User: The target is a DUF6985 domain-containing protein from Acinetobacter.

Target sequence: MKYRGYWLGDLTLSSFSEKAEVIVRAKRTGILPEQIDAMQLLLDMQDQIKQQATDAMFTLHEDIELMYENLQATEDIWKFLKLFQIEITDQHYYGEKDNNIAILLIFQSLWESEFCPAIEIKNGQCVAVLSGT

Starting nanobody, numbered sequentially: QVQLQESGGGLVQAGGSLRLSCAASGSTSSIRLMGWYRQAPGKQRELLASILSGVLRLYADSVKDRFTISRDNAKNTVYLQINSLKPEDTAVYYCNSYTKSSRGDDSEYWGQGTQVTVSS

Co-folded model of the target and the binder:
Amino acid sequence: MKYRGYWLGDLTLSSFSEKAEVIVRAKRTGILPEQIDAMQLLLDMQDQIKQQATDAMFTLHEDIELMYENLQATEDIWKFLKLFQIEITDQHYYGEKDNNIAILLIFQSLWESEFCPAIEIKNGQCVAVLSGT
Amino acid sequence: QVQLQESGGGLVQAGGSLRLSCAASGSTSSIRLMGWYRQAPGKQRELLASILSGVLRLYADSVKDRFTISRDNAKNTVYLQINSLKPEDTAVYYCNSYTKSSRGDDSEYWGQGTQVTVSS
């Protein structure tokens, strides 16, 4: 069974300071060129992605009432989030084949360990902040 | 345009270690990803490890604890350290590179392979 087909690694993204597990959803026979391009864009654009996600990440915490400290700036939200997983998805993440590979940066809240918000990235840009599970 | 040469294979006893080398030459500035594959007789070629931009190392889950990929940027050489070898690791090991030209074209290059044989 080639059931898992996962590629595993570790990476410290300097914009987020934490070492995270990397999962690439690729076949045992190789990583797709589109996935390689997406990973390179993440490395190149990580500061911009963080900036793009900041207001939405802050608003998410307000909307679900999981903000246990008064923050002086919205950027301070990142002090209470630990990046623990980076997922490079396959071409069928949204169901239909899509060569614009999605990457998920998945965080754990230091305030609530079961709150795992994520940044969804396409083409080196933040396209959504997700509440996770 | 990119040539890859593997070395470091050979015969080793189970539990032993080998370090494989892959030297890249030619248009090496276009290389985006380098990786190691293996193929045993009668089996499908499988990707073992890859390295992107010298910083992101990726492994098949089956080998993560035993194999380590690394790169010497000055020599354009990628290494695969293979430890705790088992007879099931017996295969031809291939180096591979993905390149992207200035025009955005992707190309894939393969080495000739190096035999690893693990005796029990």
């Amino acid at each position: 069974m080639k059931y898992r087909g996962y590629w595993l690694g570790d990476l410290t993204l300097s914009s987020f300071s934490e070492k995270a597990e990397v999962i690439v959803r690729a076949k045992r026979t190789g990583i797709l060129p589109e996935q390689i391009d997406a990973m390179q864009l993440l490395l190149d654009m990580q500061d911009q992605i963080k900036q793009q996600a900041t207001d939405a990440m802050f608003t998410l915490h307000e909307d679900i009432e999981l903000m246990y400290e008064n923050l002086q700036a919205t950027e301070d939200i990142w002090k209470f989030l630990k990046l623990f997983q980076i997922e490079i998805t396959d071409q069928h993440y949204y169901g239909e084949k899509d060569n614009n590979i999605a990457i998920l940066l998945i965080f754990q809240s230091l305030w609530e360990s079961e709150f795992c918000p994520a940044i969804e990235i396409k083409n080196g840009q933040c396209v959504a902040v997700l509440s996770g599970t | 345009q990119v040539q890859l040469q593997e070395s470091g294979g050979g015969l080793v006893q189970a539990g032993g270690s080998l370090r494989l080398s892959c030297a890249a030459s030619g248009s090496t500035s276009s290389i985006r990803l380098m990786g190691w594959y293996r193929q045993a007789p009668g089996k499908q070629r499988e990707l073992l490890a890859s390295i992107l931009s010298g910083v992101l190392r990726l492994y098949a889950d089956s080998v993560k604890d035993r194999f380590t990929i690394s790169r010497d940027n000055a020599k354009n050489t990628v290494y695969l350290q293979i430890n705790s070898l088992k007879p099931e690791d017996t295969a031809v090991y291939y180096c591979n590179s993905y390149t992207k030209s200035s025009r955005g074209d992707d190309s894939e290059y393969w080495g000739q392979g190096t035999q690893v044989t693990v005796s029990s």

Reply: All structures and outcomes here are computed predictions, judged at the binding interface, rather than measurements.

User: The first candidate changes the nanobody's L to M at position 33 and R to S at position 103. L33, in CDR1, rests on target I36, while R103, in CDR3, has no stable contact. What happens?

Reply: It ranks better and becomes the incumbent. M33 still meets I36, and S103 makes no lasting contact. Elsewhere, binder L47 reaches target I31 and binder Y98 hydrogen-bonds to target D37, though binder L58 leaves target M39. Flexible methionine may settle the interface, but neither change is isolated.

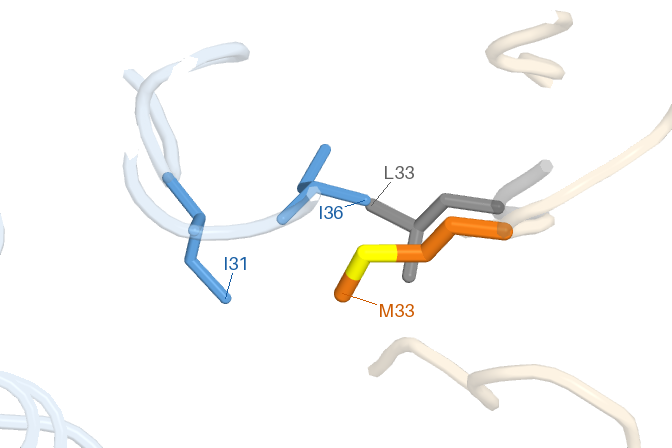
L to M at position 33 near target I31 and I36, with the old side chain gray, the new one orange and target residues blue. The close-ups each come from a single predicted structure, whose polar contacts are dashed; some don't hold up in repeat predictions, and the text doesn't count them.

User: What about S to V at position 53 and L to Y at position 58, in CDR2? S53 hydrogen-bonds to target Q40, and L58 lies against target V24.

Reply: This ranks far worse, with no reliable bound arrangement to inspect. Valine lacks serine's hydroxyl, and tyrosine may be too bulky for leucine's place.

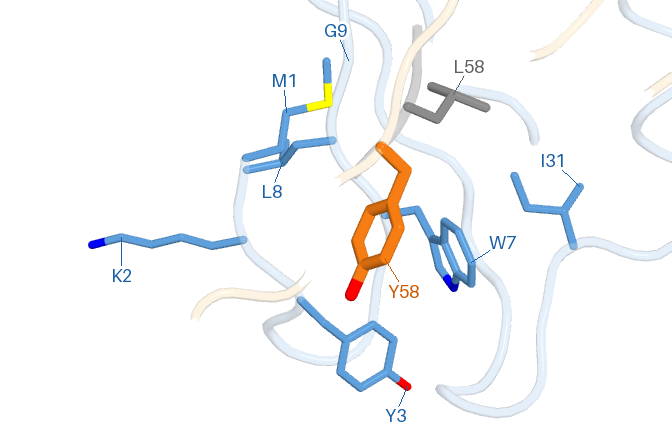
L to Y at position 58, with target residues including W7, L8, G9 and I31.

User: Next come L to I at position 56 and K to R at position 100. L56 touches target V22 and M39, and K100 lies against target D37, forming a salt bridge.

Reply: Predicted affinity is much lower. I56 keeps M39 but trades V22 for target L11 and L43. R100 keeps the salt bridge without the packing. Both changes preserve chemical character, so shape probably matters at one or both sites.

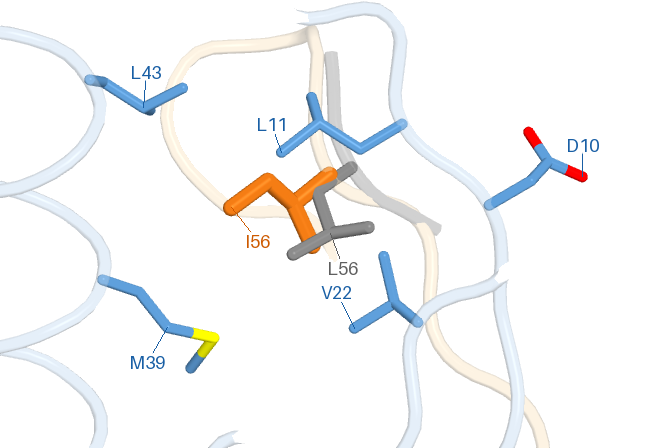
L to I at position 56, with target L11, V22, M39 and L43.

User: And S to N at position 50 with R to L at position 57? S50 grazes target I31, and R57 skims target L8, G9 and D10.

Reply: The candidate scores below the incumbent. Both new residues remain marginal contacts, and binder L47 loses target I31. The larger asparagine might disturb that packing, though the contacts explain little.

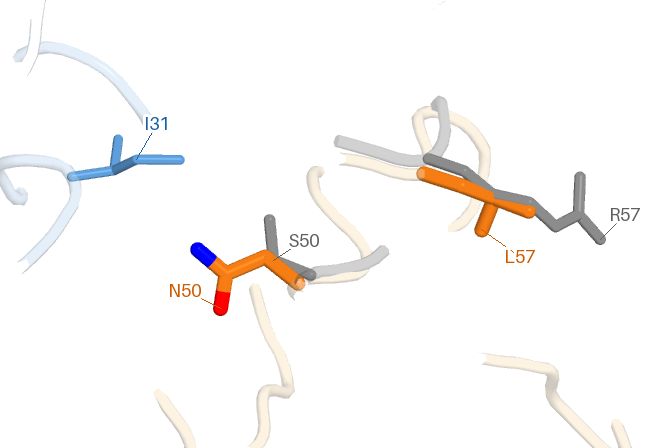
S to N at position 50 and R to L at position 57, with target I31.

User: Suppose we take S to Y at position 53 and Y to F at position 59. S53 bonds to target Q40, and Y59 pairs its backbone with that of target L8.

Reply: The modelled interaction gets much weaker. Both hydrogen bonds survive, Y53 also leans on Q40, and binder E46 gains a salt bridge to target R28. Binder L56 loses target M39, perhaps displaced by the new ring, but that hardly explains so large a drop.

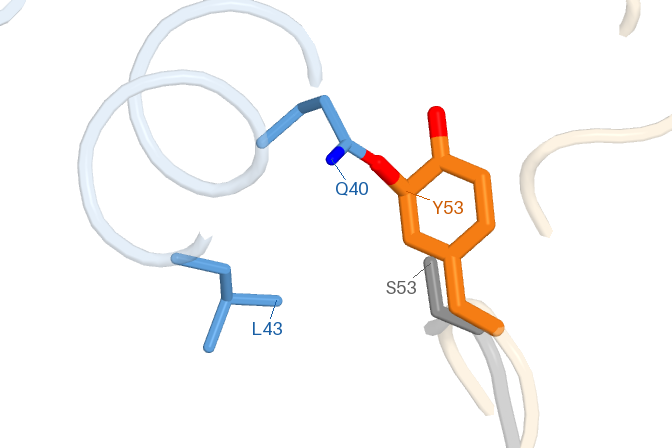
S to Y at position 53, with target Q40 and L43.

User: How about L to D at position 56 and Y to F at position 98? L56 contacts target V22 and M39. Y98 sits on target P33 and I36 and hydrogen-bonds to D37.

Reply: It scores far below the incumbent, and the prediction finds no convincing placement. Aspartate brings charge to a greasy patch, a likely cost, while phenylalanine gives up the hydroxyl.

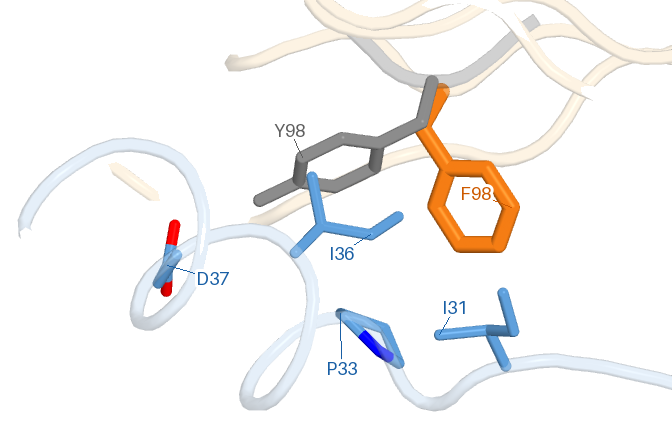
Y to F at position 98, with target I31, P33, I36 and D37.

User: Now take S to D at position 53 and Y to S at position 59, where the old residues bond to target Q40 and the L8 backbone, respectively.

Reply: That ranks worse, although both bonds persist. Binder L58 takes over target M39 from binder L56, and binder K100 loses its packing against target D37. Keeping the hydrogen bonds seems insufficient when the surrounding fit shifts.

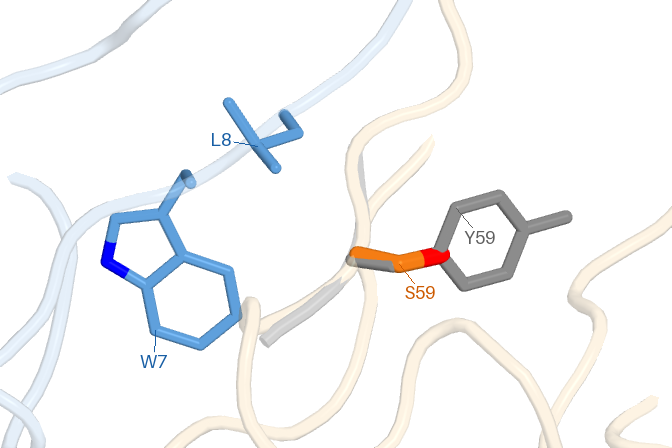
Y to S at position 59, with target W7 and L8.

User: What of R to E at position 57 and Y to E at position 59? R57 brushes target L8, G9 and D10, and Y59 has the backbone bond to L8.

Reply: Predicted affinity is about the same, and the incumbent stays. E57 remains peripheral, and E59 loses the bond, only grazing target W7 and L8. Binder D106 also moves away from the like-charged target D37. These positions may be tolerant, or the effects may cancel.

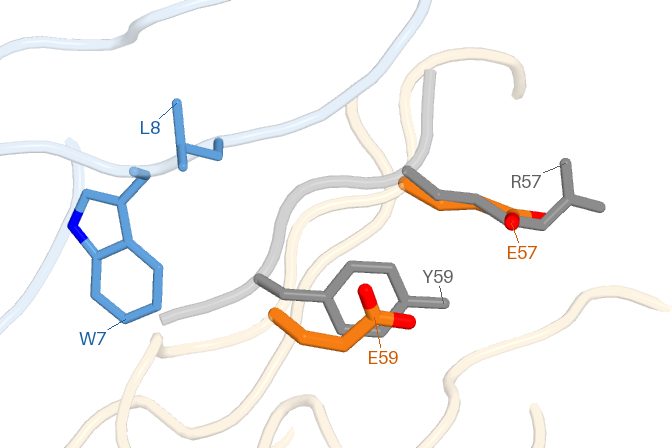
R to E at position 57 and Y to E at position 59, with target W7 and L8.

User: Consider L to F at position 56 and L to G at position 58. L56 covers target V22 and M39, and L58 covers target V24.

Reply: This one ranks far worse. F56 spreads across target L11, V22, V24 and M39, and binder R57 gains a backbone bond to target D10, but G58 only skims target L8 and G9. One ring probably cannot replace two fitted leucines, and glycine may loosen the strand.

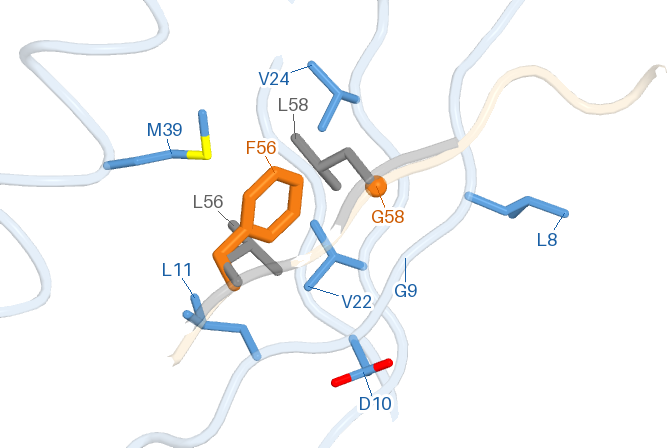
L to F at position 56 and L to G at position 58, with target residues including L11, V22, V24 and M39.

User: And S to Y at position 53 with L to S at position 56? S53 has its bond to target Q40, and L56 its contacts with target V22 and M39.

Reply: Predicted affinity is far lower, and the model cannot place the nanobody with confidence. Small, polar serine would leave the hydrophobic patch poorly covered, and tyrosine may crowd position 53.

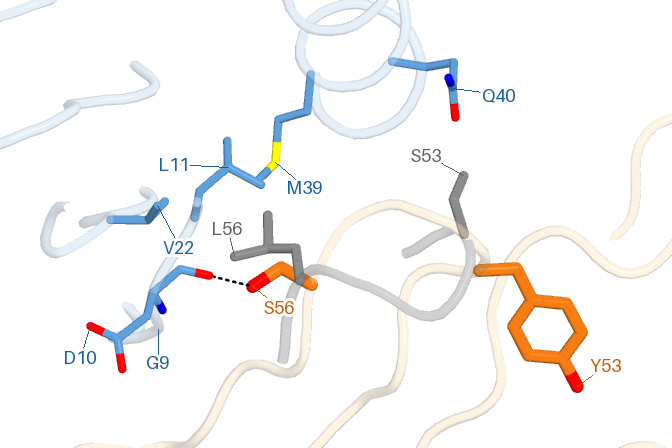
S to Y at position 53 and L to S at position 56, with target residues including V22, M39 and Q40.

User: Next are L to F at position 52 and R to E at position 57. L52 sits against target I36 and M39, while R57 lightly touches target L8, G9 and D10.

Reply: The modelled interaction gets stronger, making this the incumbent. F52 keeps both contacts and adds Q40 and L43 along the target helix. Binder M33 gains target I31, and binder L56 gives up M39 while gaining target G9. E57 stays peripheral, so the ring's wider coverage is the likelier cause, though it is not isolated.

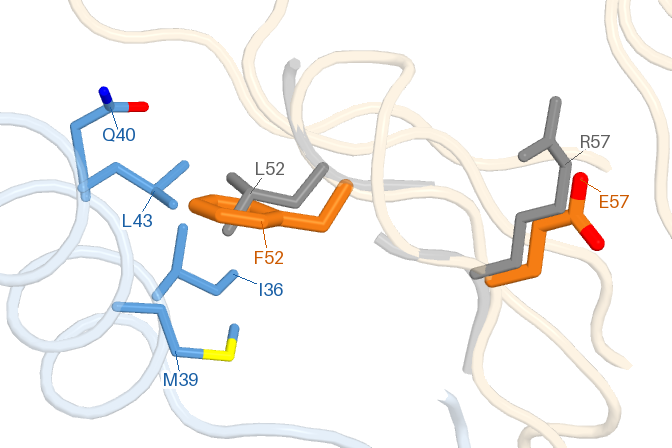
L to F at position 52 and R to E at position 57, with target I36, M39, Q40 and L43.

User: What about R to H at position 32 and D to M at position 106? R32 forms a salt bridge with target D37 and rests on Q40. D106 lies near D37, with the same charge.

Reply: It scores below the incumbent. H32 just grazes Q40, and M106 only brushes target I36 and D37. Losing the salt bridge to a shorter, mostly neutral histidine probably outweighs any relief from repulsion.

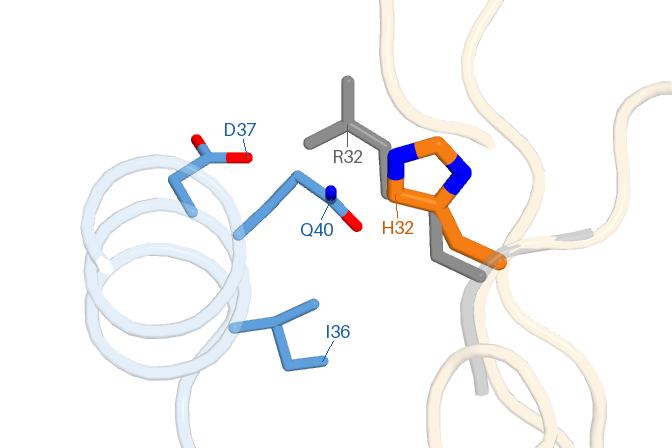
R to H at position 32, with target I36, D37 and Q40.

User: Then F to I at position 52 and E to K at position 57? F52 spans target I36, M39, Q40 and L43, and E57 skirts target L8, G9 and D10.

Reply: The modelled interaction gets weaker. I52 reaches only I36 and M39, binder M33 loses target I31, and K57 remains marginal. This largely undoes the contacts that arrived with phenylalanine, supporting the idea that its reach matters.

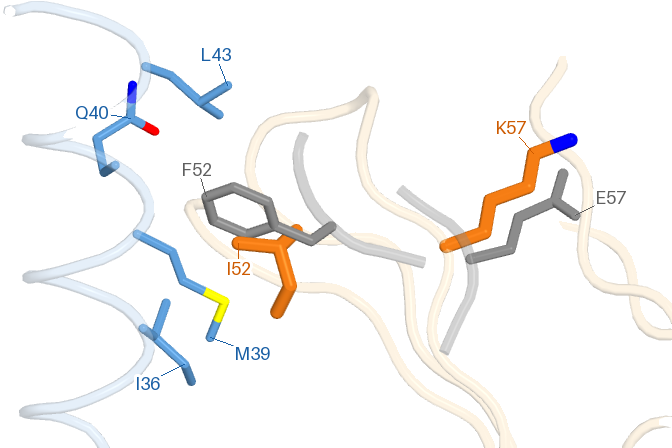
F to I at position 52 and E to K at position 57, with target I36, M39, Q40 and L43.

User: Take F to P at position 52 and D to E at position 106. F52 lies along the target helix from I36 to L43, and D106 is close to target D37.

Reply: The candidate ranks far worse and yields no dependable structure of the complex. Proline removes the ring's coverage and could distort CDR2, while glutamate retains the negative charge.

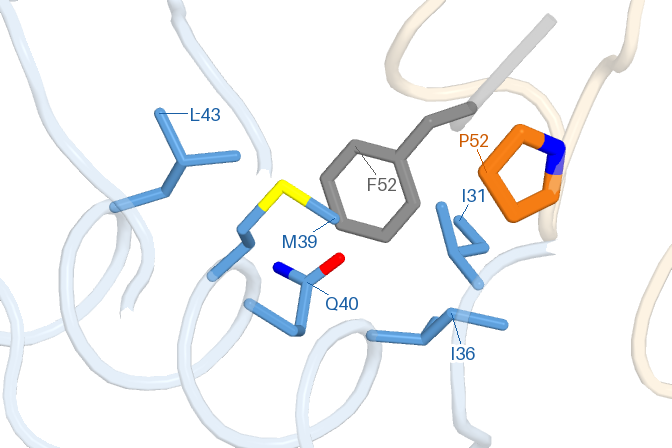
F to P at position 52, with target I31, I36, M39, Q40 and L43.

User: How do S to I at position 53 and L to I at position 58 fare? S53 bonds to target Q40, and L58 now contacts target V22 and V24.

Reply: Together they score far below the incumbent. I53 has no stable partner, I58 shifts to target W7, L8 and I31, and binder F52 loses target I36. Isoleucine cannot make serine's bond, and its branching near the backbone may misalign CDR2.

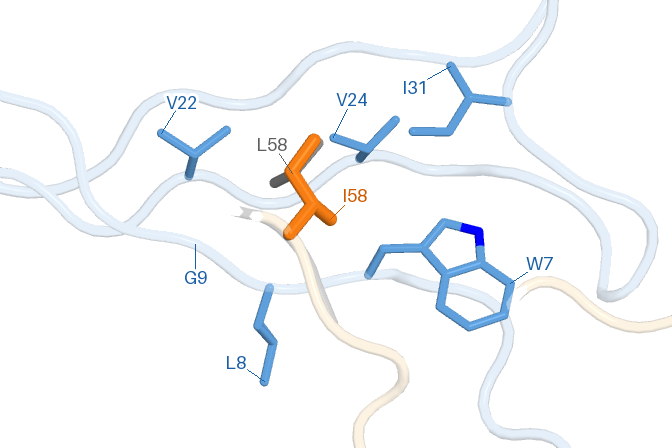
L to I at position 58, with target W7, L8, G9, V22, V24 and I31.

User: And M to S at position 33 with S to D at position 101? M33 nestles against target I31 and I36, while S101 has no lasting contact.

Reply: Predicted affinity is much lower. S33 hardly reaches I36, D101 finds no steady partner, and binder R32 slips off target Q40. Lost hydrophobic packing is the likely cost, although the added charge could contribute.

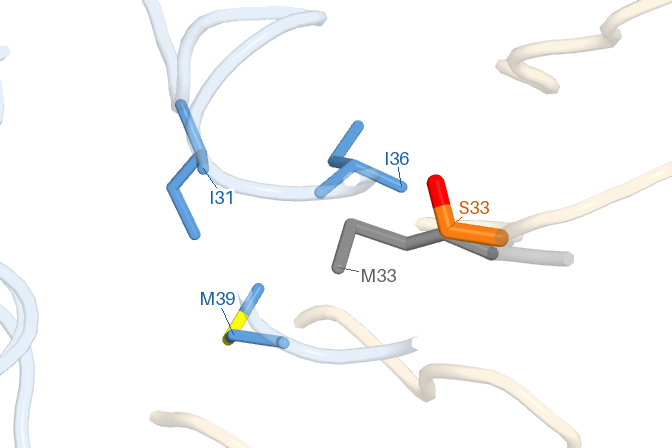
M to S at position 33, with target I31, I36 and M39.

User: What about Y to D at position 98 and D to Q at position 106? Y98 touches target P33 and I36, and D106 sits near the negative target D37.

Reply: This ranks better and becomes the incumbent. D98 keeps I36, Q106 takes over P33, and binder R32 moves its packing from target Q40 to I36. Neutral glutamine plausibly eases repulsion while adding contact, but the two changes cannot be separated.

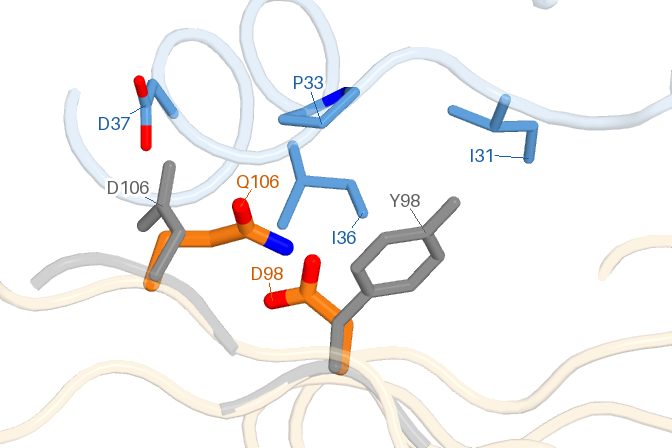
Y to D at position 98 and D to Q at position 106, with target I31, P33, I36 and D37.

User: Now F to W at position 52 and V to K at position 55? F52 covers target I36, M39, Q40 and L43, and V55 rests on target L11.

Reply: The modelled interaction gets far weaker. W52 loses I36, K55 merely brushes target D10, L11 and L43, and binder S53 loses its bond to Q40. Tryptophan may be oversized, and lysine may suit the hydrophobic L11 poorly.

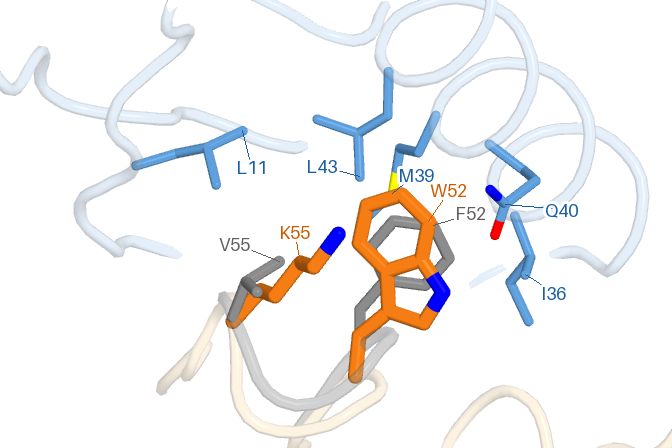
F to W at position 52 and V to K at position 55, with target L11, I36, M39, Q40 and L43.

User: Which design comes out best?

Reply: The incumbent carrying M33, F52, E57, D98, S103 and Q106. It ranks far better than the start, and its interface is confidently predicted.

Final sequence: QVQLQESGGGLVQAGGSLRLSCAASGSTSSIRMMGWYRQAPGKQRELLASIFSGVLELYADSVKDRFTISRDNAKNTVYLQINSLKPEDTAVYYCNSDTKSSSGDQSEYWGQGTQVTVSS

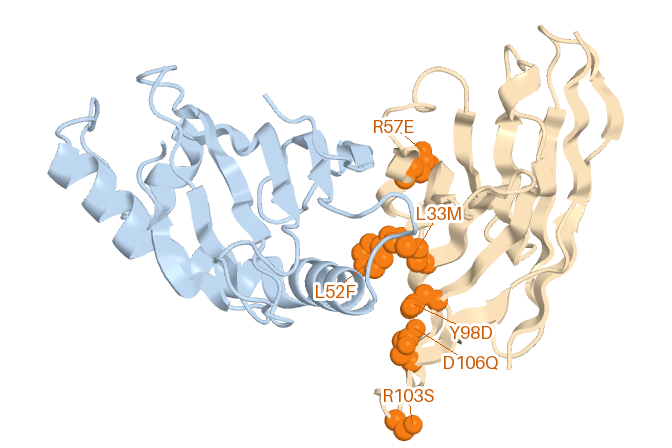
The whole final complex, with the target pale blue, the binder pale orange and side chains that differ from the start as orange spheres.

User: So what does this target want from a binder?

Reply: The predictions favor well-fitted hydrophobic side chains: methionine at binder position 33 against target I31 and I36, phenylalanine at 52 along the helix, valine at 55 on target L11, and leucines at 56 and 58 over target V22 and V24. Framework L47 and A60 cover target W7.

Around these, they favor small, polar S53 bonding to target Q40, positive R32 and K100 pairing with target D37, and Q106, alongside D98, reaching target P33. Binder positions 57 and 59 look more permissive.

They disfavor shrinking 33, swapping the ring at 52 for a smaller or larger side chain, and replacing S53, L56 or L58, even isoleucine for leucine. Because every change comes paired with another, these single-position preferences remain inferences.